Designing an antibody Fv against a Bifidobacterium DNA-binding protein

The target is a DNA-binding protein from Bifidobacterium, possibly a single domain of it: MGIQADELKDASRIPLKDRLAWTLPQAASLYGIDYDGLRQAVNQGDVDTFRPPSKRGTPSRRRIRREEMDRYIKTLEE
The starting design is an antibody Fv, with HC (the VH) and LC (the VL) each numbered from 1 in order along the chain: VH: EVQLVQSGGGLVKPGGSLRLSCAASGITFRHKLVSWVRQAPGKGLEWVSVILFSGSIHYADSVKGRFTISRDNSKNTLYLQMNSLRAEDTAVYYCARVGYLGGLTIGFEYWGQGTLVTVSS VL: DIQMTQSPSSLSASVGDRVTITCRASQSVFIIVNWYQQKPGKAPKLLIYAADELASGVPSRFSGSGSETEFTLTISSLHPDDFATYYCQQKGVNGRSTFGQGTKVEIK

Co-folded model of the target and the binder:
């Protein structure tokens, strides 16, 4: 999957709604939830994130996978 | 069949109050993004307020401190309490709920019929 | 906050014409941009969501495109039913929305 990550990670070419992962502001907007609440959940370890590989020494922004957002939303329904 | 039925509009003097209601059938408001959007006569659409899926509430700066959005899930009804009304609040007020596709929001798919609020001396 | 500026503010067109409406954001929009149709005395109707997806029941002559700061609604061949006012909307952080000022499409 490492080699395929470059092909899948050209996020600017994939429509936002079709991506497998998003930055925190994108995810909050797409799922219609509060951004500060999502950021707190991430900081508390309730929502898992990852950082995609970056080209050169600059840390990439955190992303949340679609499946993780779907799991998190279900916890809010209860 | 989906219906959002609004009520509570009318004529009020500046400084007065009104409460708008929006009752839904065929869809639910619980755990959904719901909003009020207004349109002054002859003008464009202006977002007013929202309740997010998470329950968080946000307002346009023009109404913050004067308007209160709320939802009664047992009655499947959205409310807008409008206090300290001004002439510039004159508008048709719409309630709206976003549509969903696979858990993602897709824009305001469902709209009420609109309720006219007139603020005039 | 992001401002959305539509152009043109109005246009006259004939049945069968190709119509293009542009919406420009004051800064890059990485969030949802939607398009609505509104006829006099009626509530808005969702046409396009997420810049380029047709809402349920919307004819295929409508299409959307764009990213970041510039978004376009196109009607490939105008029908009599399409004479209306069109609005773009961006949905920002925390559900805050900004609508464009509208584009009125009138019969020539």
């Amino acid at each position: 999957m490492g080699i395929q990550a470059d092909e899948l990670k050209d996020a600017s070419r994939i429509p936002l709604k079709d991506r497998l992962a998003w930055t925190l502001p994108q995810a909050a907007s797409l799922y219609g939830i509060d951004y500060d609440g999502l950021r707190q959940a991430v900081n508390q370890g309730d929502v898992d994130t990852f950082r995609p590989p970056s080209k050169r020494g600059t840390p990439s922004r955190r992303r949340i996978r679609r499946e993780e957002m779907d799991r998190y939303i279900k916890t809010l329904e209860e | 069949e989906v219906q959002l039925v609004q009520s509570g509009g009318g004529l009020v003097k500046p400084g007065g109050s009104l409460r708008l209601s929006c009752a839904a059938s065929g869809i639910t408001f619980r755990h959904k993004l719901v909003s009020w959007v207004r349109q002054a006569p002859g003008k464009g659409l202006e977002w007013v307020s929202v309740i997010l899926f998470s329950g968080s509430i946000h307002y346009a700066d023009s109404v913050k401190g004067r308007f209160t959005i709320s939802r009664d899930n047992s009655k499947n009804t959205l409310y807008l309490q409008m206090n300290s009304l001004r002439a510039e609040d004159t508008a048709v007020y719409y309630c709206a709920r976003v549509g969903y596709l696979g858990g993602l929001t897709i824009g305001f798919e469902y709209w009420g019929q609109g309720t006219l609020v007139t603020v005039s001396s | 906050d992001i401002q959305m500026t539509q152009s043109p503010s109005s246009l006259s067109a004939s049945v069968g014409d190709r119509v293009t409406i542009t919406c420009r954001a004051s800064q890059s929009v990485f969030i949802i941009v939607n398009w609505y149709q509104q006829k006099p005395g009626k509530a808005p109707k969702l046409l396009i969501y997420a810049a380029d997806e047709l809402a349920s029941g919307v004819p295929s002559r409508f299409s959307g495109s764009g990213s970041e700061t510039e978004f376009t609604l196109t009607i490939s061949s105008l029908h009599p039913d399409d004479f209306a006012t069109y609005y773009c909307q961006q949905k920002g952080v925390n559900g805050r929305s900004t609508f464009g000022q509208g584009t009125k499409v009138e019969i020539k």
Structures and outcomes alike are computed: they say how good an interface is predicted to be, and no experiment stands behind them.

The starting design is the current lead. Suppose two changes are made to it together: F to Y at position 53, in CDR2 of HC, and F to L at position 30, in CDR1 of LC. What does the pair do? The modelled interaction stays about as strong, so the lead is kept as it was. F53 lies against I33, I73, L76 and E77 of the target, and its backbone hydrogen-bonds with the backbone of G32. Y53 keeps all of that and adds a hydrogen bond to E77. In LC, F30 rests on the target's P25 and Q26, while the smaller L30 makes only slight contact with L16 and Q26. S54 of HC also loses its hydrogen bond to the backbone of D34. Gains and losses may offset each other, but the round cannot separate the two changes.

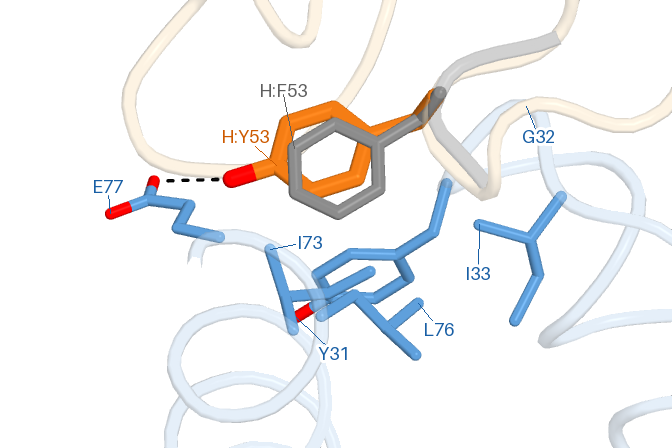
Close-up of F to Y at position 53 of HC, with the old side chain gray, the new one orange and target residues Y31, G32, I33, I73, L76 and E77 blue. The close-ups each come from a single predicted structure, whose polar contacts are dashed; the text goes by what most predictions agree on, which may be fewer bonds.

Next comes L to P at position 104, in CDR3 of HC. How does the design respond? The predicted effect is negative, and the lead does not change. L104 sits against K17, L30 and Y31, on the target's helices. The model does not place P104 reliably enough for its contacts to be read. Proline is smaller than leucine and stiffens the backbone, so it probably serves this greasy spot less well.

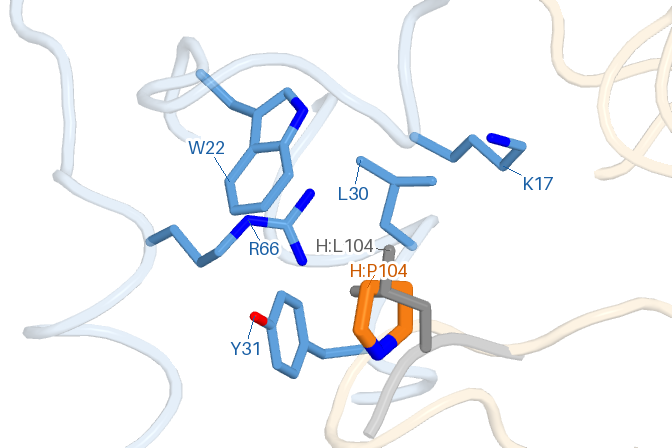
Close-up of L to P at position 104 of HC, with target residues K17, W22, L30, Y31 and R66.

One position earlier in the same loop, G becomes L at position 103 of HC. What follows? The modelled interaction gets much stronger, and L103 is carried forward in the new current lead. G103 has no side chain and only grazes L30 and Y31 of the target. L103 reaches Y31, D70, I73 and K74, all in helices. The likely reason is size: a side chain now covers target surface that glycine leaves bare.

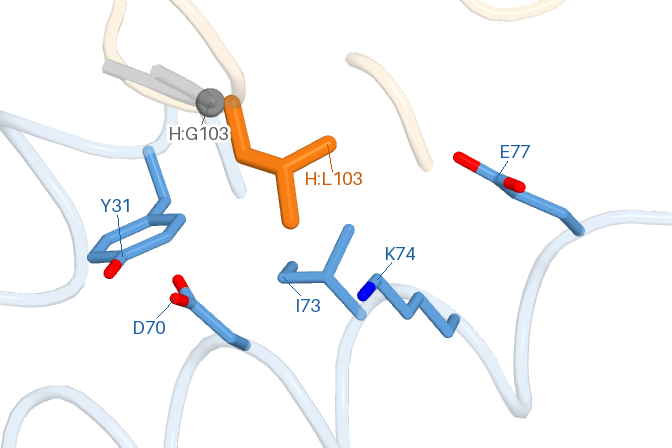
Close-up of G to L at position 103 of HC, with target residues Y31, D70, I73, K74 and E77.

Would a polar side chain do as well there? This round tries L to N at position 103 of HC. The predicted strength hardly moves, and the lead keeps L103. N103 still touches Y31 and forms a hydrogen bond to D70, but it gives up the contacts with I73 and K74. It seems that the wider nonpolar contact of leucine is not essential to the prediction.

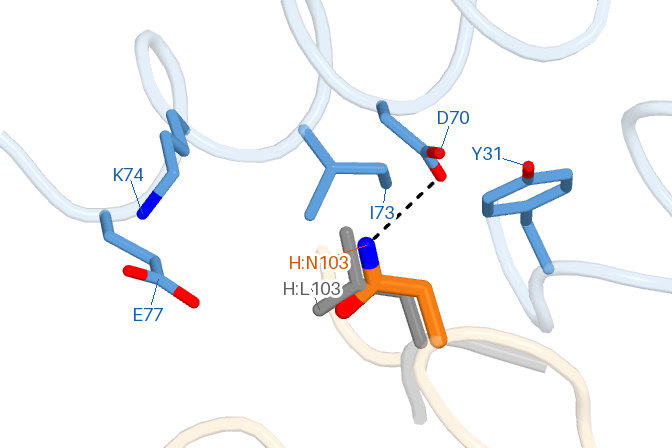
Close-up of L to N at position 103 of HC, with target residues Y31, D70, I73, K74 and E77.

Now take two changes at once: L to R at position 104 of HC, and F to L at position 30 of LC. Where does this leave the design? The modelled interaction gets weaker, and neither change is kept. R104 gains a hydrogen bond to the backbone of K17 and touches W22, L30 and Y31, yet its positive charge lies close to that of R66 on the target. In LC, contact with P25 gives way to contact with Q26, and T105 of HC loses its hydrogen bond to the backbone of S29. Repulsion between R104 and R66 may contribute, but the pair is not separated here.

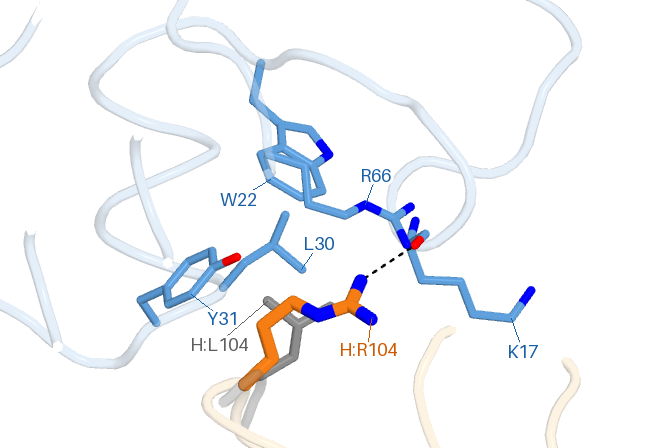
Close-up of L to R at position 104 of HC, with target residues K17, W22, L30, Y31 and R66.

What does the hydroxyl of S56, in CDR2 of HC, contribute? The change is S to A at position 56. The predicted effect is next to nothing, and the lead keeps S56. Both S56 and A56 rest against D34, in a loop of the target. Elsewhere, A50 of LC loses its contact with K17. Since the small nonpolar side chain does about as well, the serine hydroxyl appears to matter little.

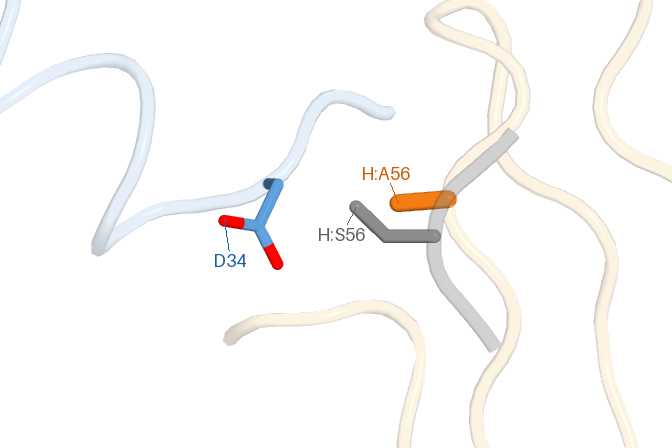
Close-up of S to A at position 56 of HC, with target residue D34.

In CDR3 of LC, N changes to D at position 94. Does the added negative charge matter? The modelled interaction is about level with before, and the lead stays put. N94 hydrogen-bonds to the backbone of Y35 on the target, and D94 does the same, although it now sits near the like charge of D34. L104 of HC picks up a contact with W22, while A50 of LC loses the one with K17. The retained hydrogen bond may help to explain why the extra charge is tolerated.

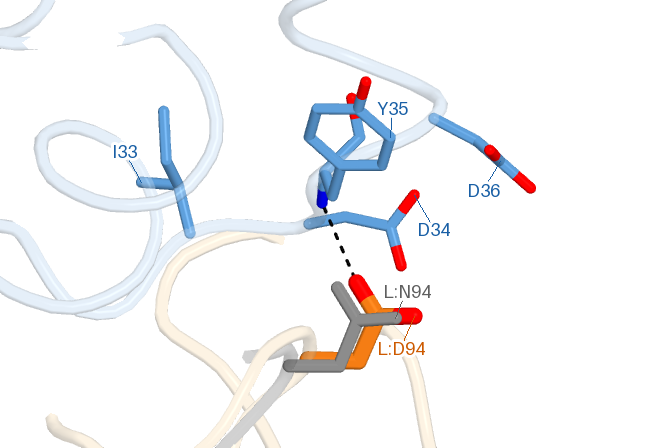
Close-up of N to D at position 94 of LC, with target residues I33, D34, Y35 and D36.

Two neighbors in CDR3 of HC change together next: L to M at position 104 and T to D at position 105. What is the result? The modelled interaction gets far weaker, and the lead is unchanged. L104 lies on K17, L30 and Y31. The side chain of T105 hydrogen-bonds to the backbones of S29 and L30, and its own backbone also bonds with that of L30. Neither M104 nor D105 is placed with enough confidence to read its contacts. Putting a negative charge where a neutral threonine sat may disturb this tight spot, but the blame cannot be divided between the two.

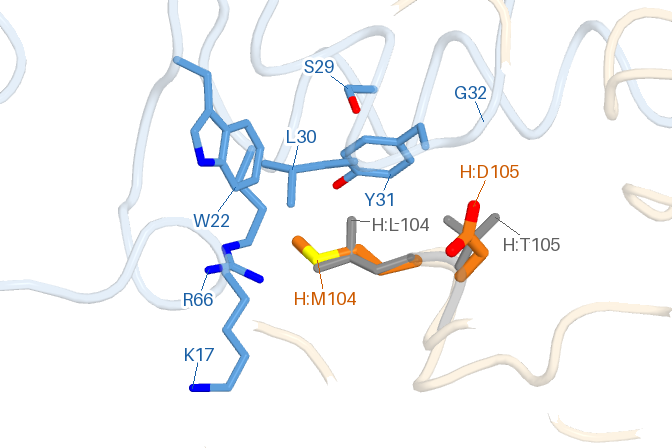
Close-up of L to M at position 104 and T to D at position 105 of HC, with target residues K17, W22, S29, L30, Y31, G32 and R66.

CDR2 of HC now takes a pair of changes: S to D at position 54 and S to Y at position 56. How does the design fare? The predicted effect is clearly positive, and D54 and Y56 join L103 in the new current lead. In the previous lead, S54 makes only faint contact with D34 of the target. D54 touches I33 and hydrogen-bonds to the backbone of D34. Y56 rests against D34, as S56 did. The longer, polar side chain of D54 may account for some of the gain, but neither change is tested alone.

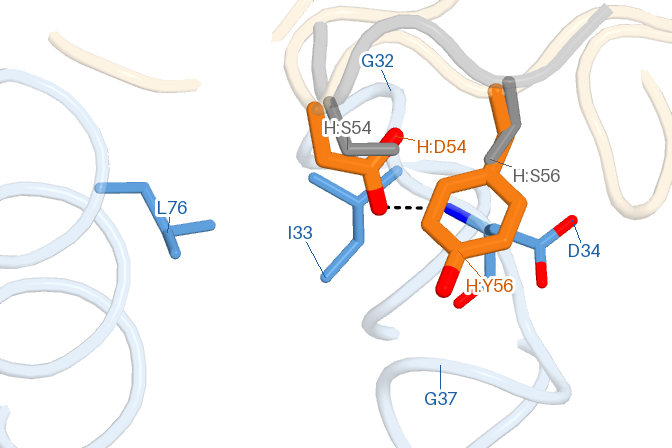
Close-up of S to D at position 54 and S to Y at position 56 of HC, with target residues G32, I33, D34, G37 and L76.

Back at position 103 of HC, what if L becomes S? The modelled strength is much the same, and L103 remains in the lead. S103 touches only Y31, losing D70, I73 and K74. As with N103, fewer contacts bring no clear penalty, so the count of neighbors is a poor guide here. A small polar side chain seems to be enough.

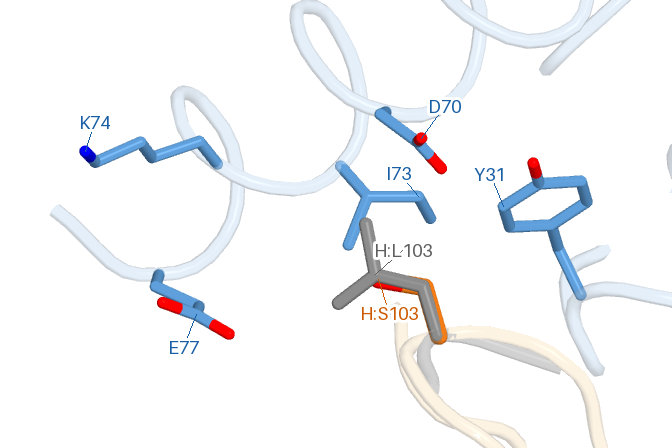
Close-up of L to S at position 103 of HC, with target residues Y31, D70, I73, K74 and E77.

Two nonpolar swaps in HC come together: L to F at position 52, in CDR2, and L to I at position 103, in CDR3. What do they do? The modelled interaction gets much weaker, and both are dropped. L52 touches G32, I33 and D34 of the target, whereas F52 loses G32. I103 keeps Y31, D70 and I73 but loses K74. New contacts appear from L33 and Y56 of HC to G32 and G37, and from F30 of LC to L16, while the backbone of G92 in LC loses its hydrogen bond to S29. The bulkier F52 may fit poorly, but this round alone cannot say which change does the harm.

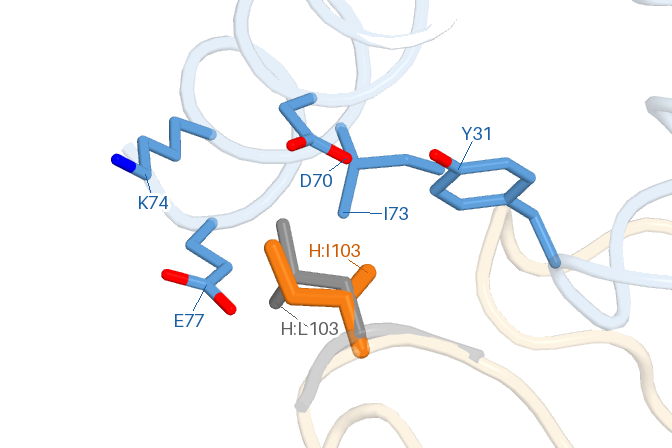
Close-up of L to I at position 103 of HC, with target residues Y31, D70, I73, K74 and E77.

At position 56 of HC, Y changes to H. Is the larger ring needed? The predicted effect is negligible, and Y56 stays in the lead. H56 rests on D34 just as Y56 does, and F30 of LC gains contact with L16. Either aromatic ring seems to serve, which suggests that the tyrosine hydroxyl is not critical.

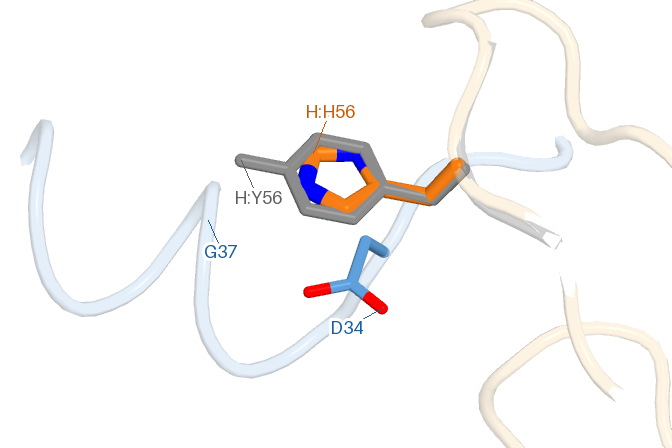
Close-up of Y to H at position 56 of HC, with target residues D34 and G37.

Can an aromatic side chain replace L at position 104 of HC? The change is L to Y. The modelled interaction gets weaker, and L104 is retained. In the current lead L104 touches K17, W22, L30 and Y31; Y104 keeps all but W22. Tyrosine is larger and carries a polar hydroxyl, so it probably suits this mostly nonpolar spot less well.

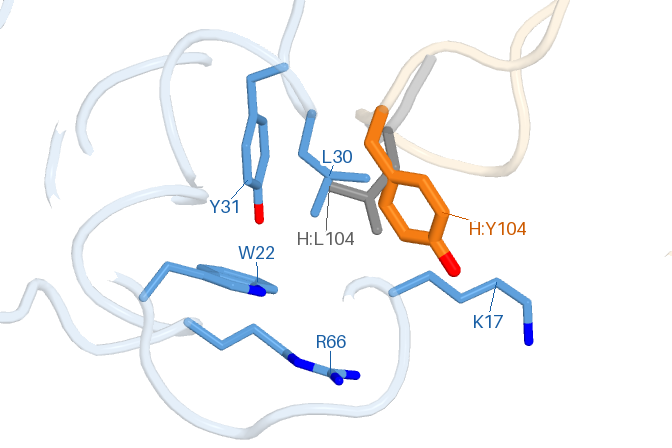
Close-up of L to Y at position 104 of HC, with target residues K17, W22, L30, Y31 and R66.

What does L to I at position 103 of HC do by itself? The predicted effect is negative, and the lead stands. I103 still touches Y31, D70 and I73, losing only K74. That loss does not explain the result, because N103 and S103 lose K74 too without a clear penalty. This change alone is less damaging than the earlier pair with F52, which hints that F52 adds harm of its own.

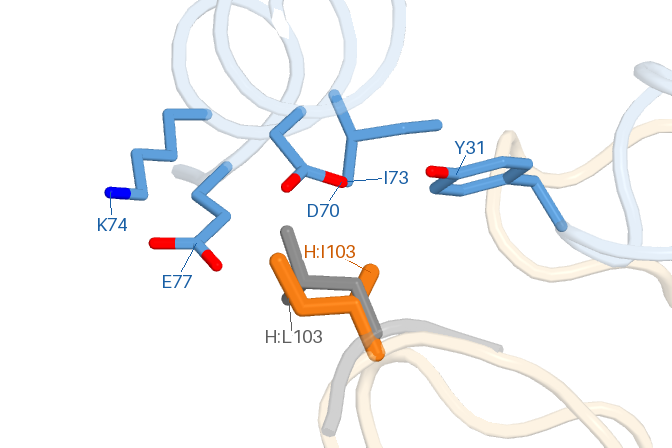
Close-up of L to I at position 103 of HC, with target residues Y31, D70, I73, K74 and E77.

Finally, N becomes K at position 94 of LC. Does a positive charge help? The modelled interaction gets weaker, and N94 is kept. K94 forms a salt bridge with D36 of the target but gives up the hydrogen bond to the backbone of Y35. L33 of HC gains contact with G32, and the backbone of G92 in LC loses its hydrogen bond to S29. The new charge pairing apparently does not make up for the lost hydrogen bonds.

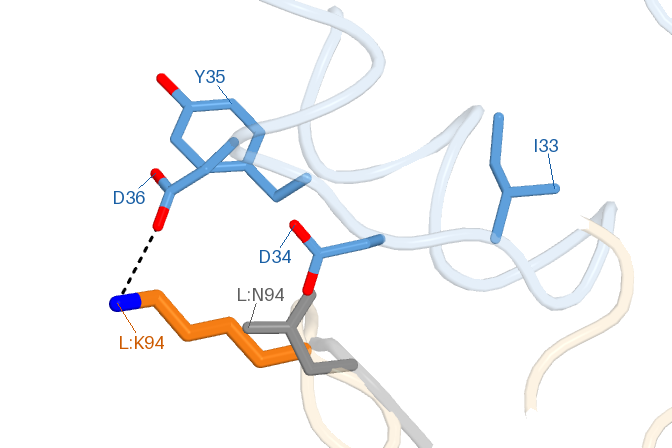
Close-up of N to K at position 94 of LC, with target residues I33, D34, Y35 and D36.

The overall best is therefore the starting design with three changes in HC, namely L103, D54 and Y56, and with LC untouched. Its modelled interaction is much stronger than the start's, though confidence in the predicted interface is only moderate.
The final design, HC and LC: VH: EVQLVQSGGGLVKPGGSLRLSCAASGITFRHKLVSWVRQAPGKGLEWVSVILFDGYIHYADSVKGRFTISRDNSKNTLYLQMNSLRAEDTAVYYCARVGYLGLLTIGFEYWGQGTLVTVSS VL: DIQMTQSPSSLSASVGDRVTITCRASQSVFIIVNWYQQKPGKAPKLLIYAADELASGVPSRFSGSGSETEFTLTISSLHPDDFATYYCQQKGVNGRSTFGQGTKVEIK

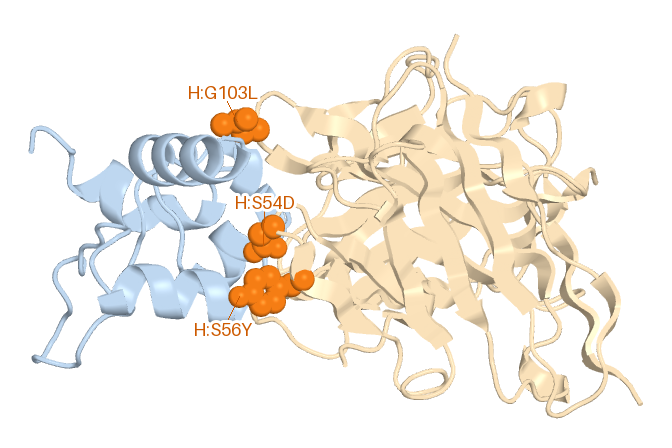
The whole final complex, with the target pale blue, the binder pale orange and the side chains that differ from the start (D54, Y56 and L103 of HC) as orange spheres.

What does this target want from a binder? The predictions favor filling position 103 of HC, beside Y31 and the helix holding D70, I73 and K74. Leucine far outdoes glycine there, asparagine and serine hold level with leucine, and isoleucine does worse for reasons the contacts leave open. At position 104, against K17, W22, L30 and Y31, they favor leucine. Proline and tyrosine each weaken the prediction; arginine and methionine also sit in losing designs, but only alongside other changes. Threonine at 105, with its hydrogen bonds to S29 and L30, looks worth keeping, though aspartate was tried there only together with M104.

In CDR2 of HC, aspartate at 54 is favored for its reach to I33 and the backbone of D34, with the caution that it arrived together with Y56. Position 56 is forgiving: alanine matches serine, and histidine matches tyrosine. Leucine at 52 seems a safer choice than phenylalanine, and at 53 an aromatic ring over I33, I73 and L76 is well supported by contacts, with tyrosine tolerated in its one paired test.

In LC, position 94 favors a side chain that hydrogen-bonds to the backbone of Y35, as asparagine and aspartate do; lysine is best avoided. E53 of LC, which forms a salt bridge with K17, and H58 of HC, which hydrogen-bonds to D34, also look useful, but no change tests them.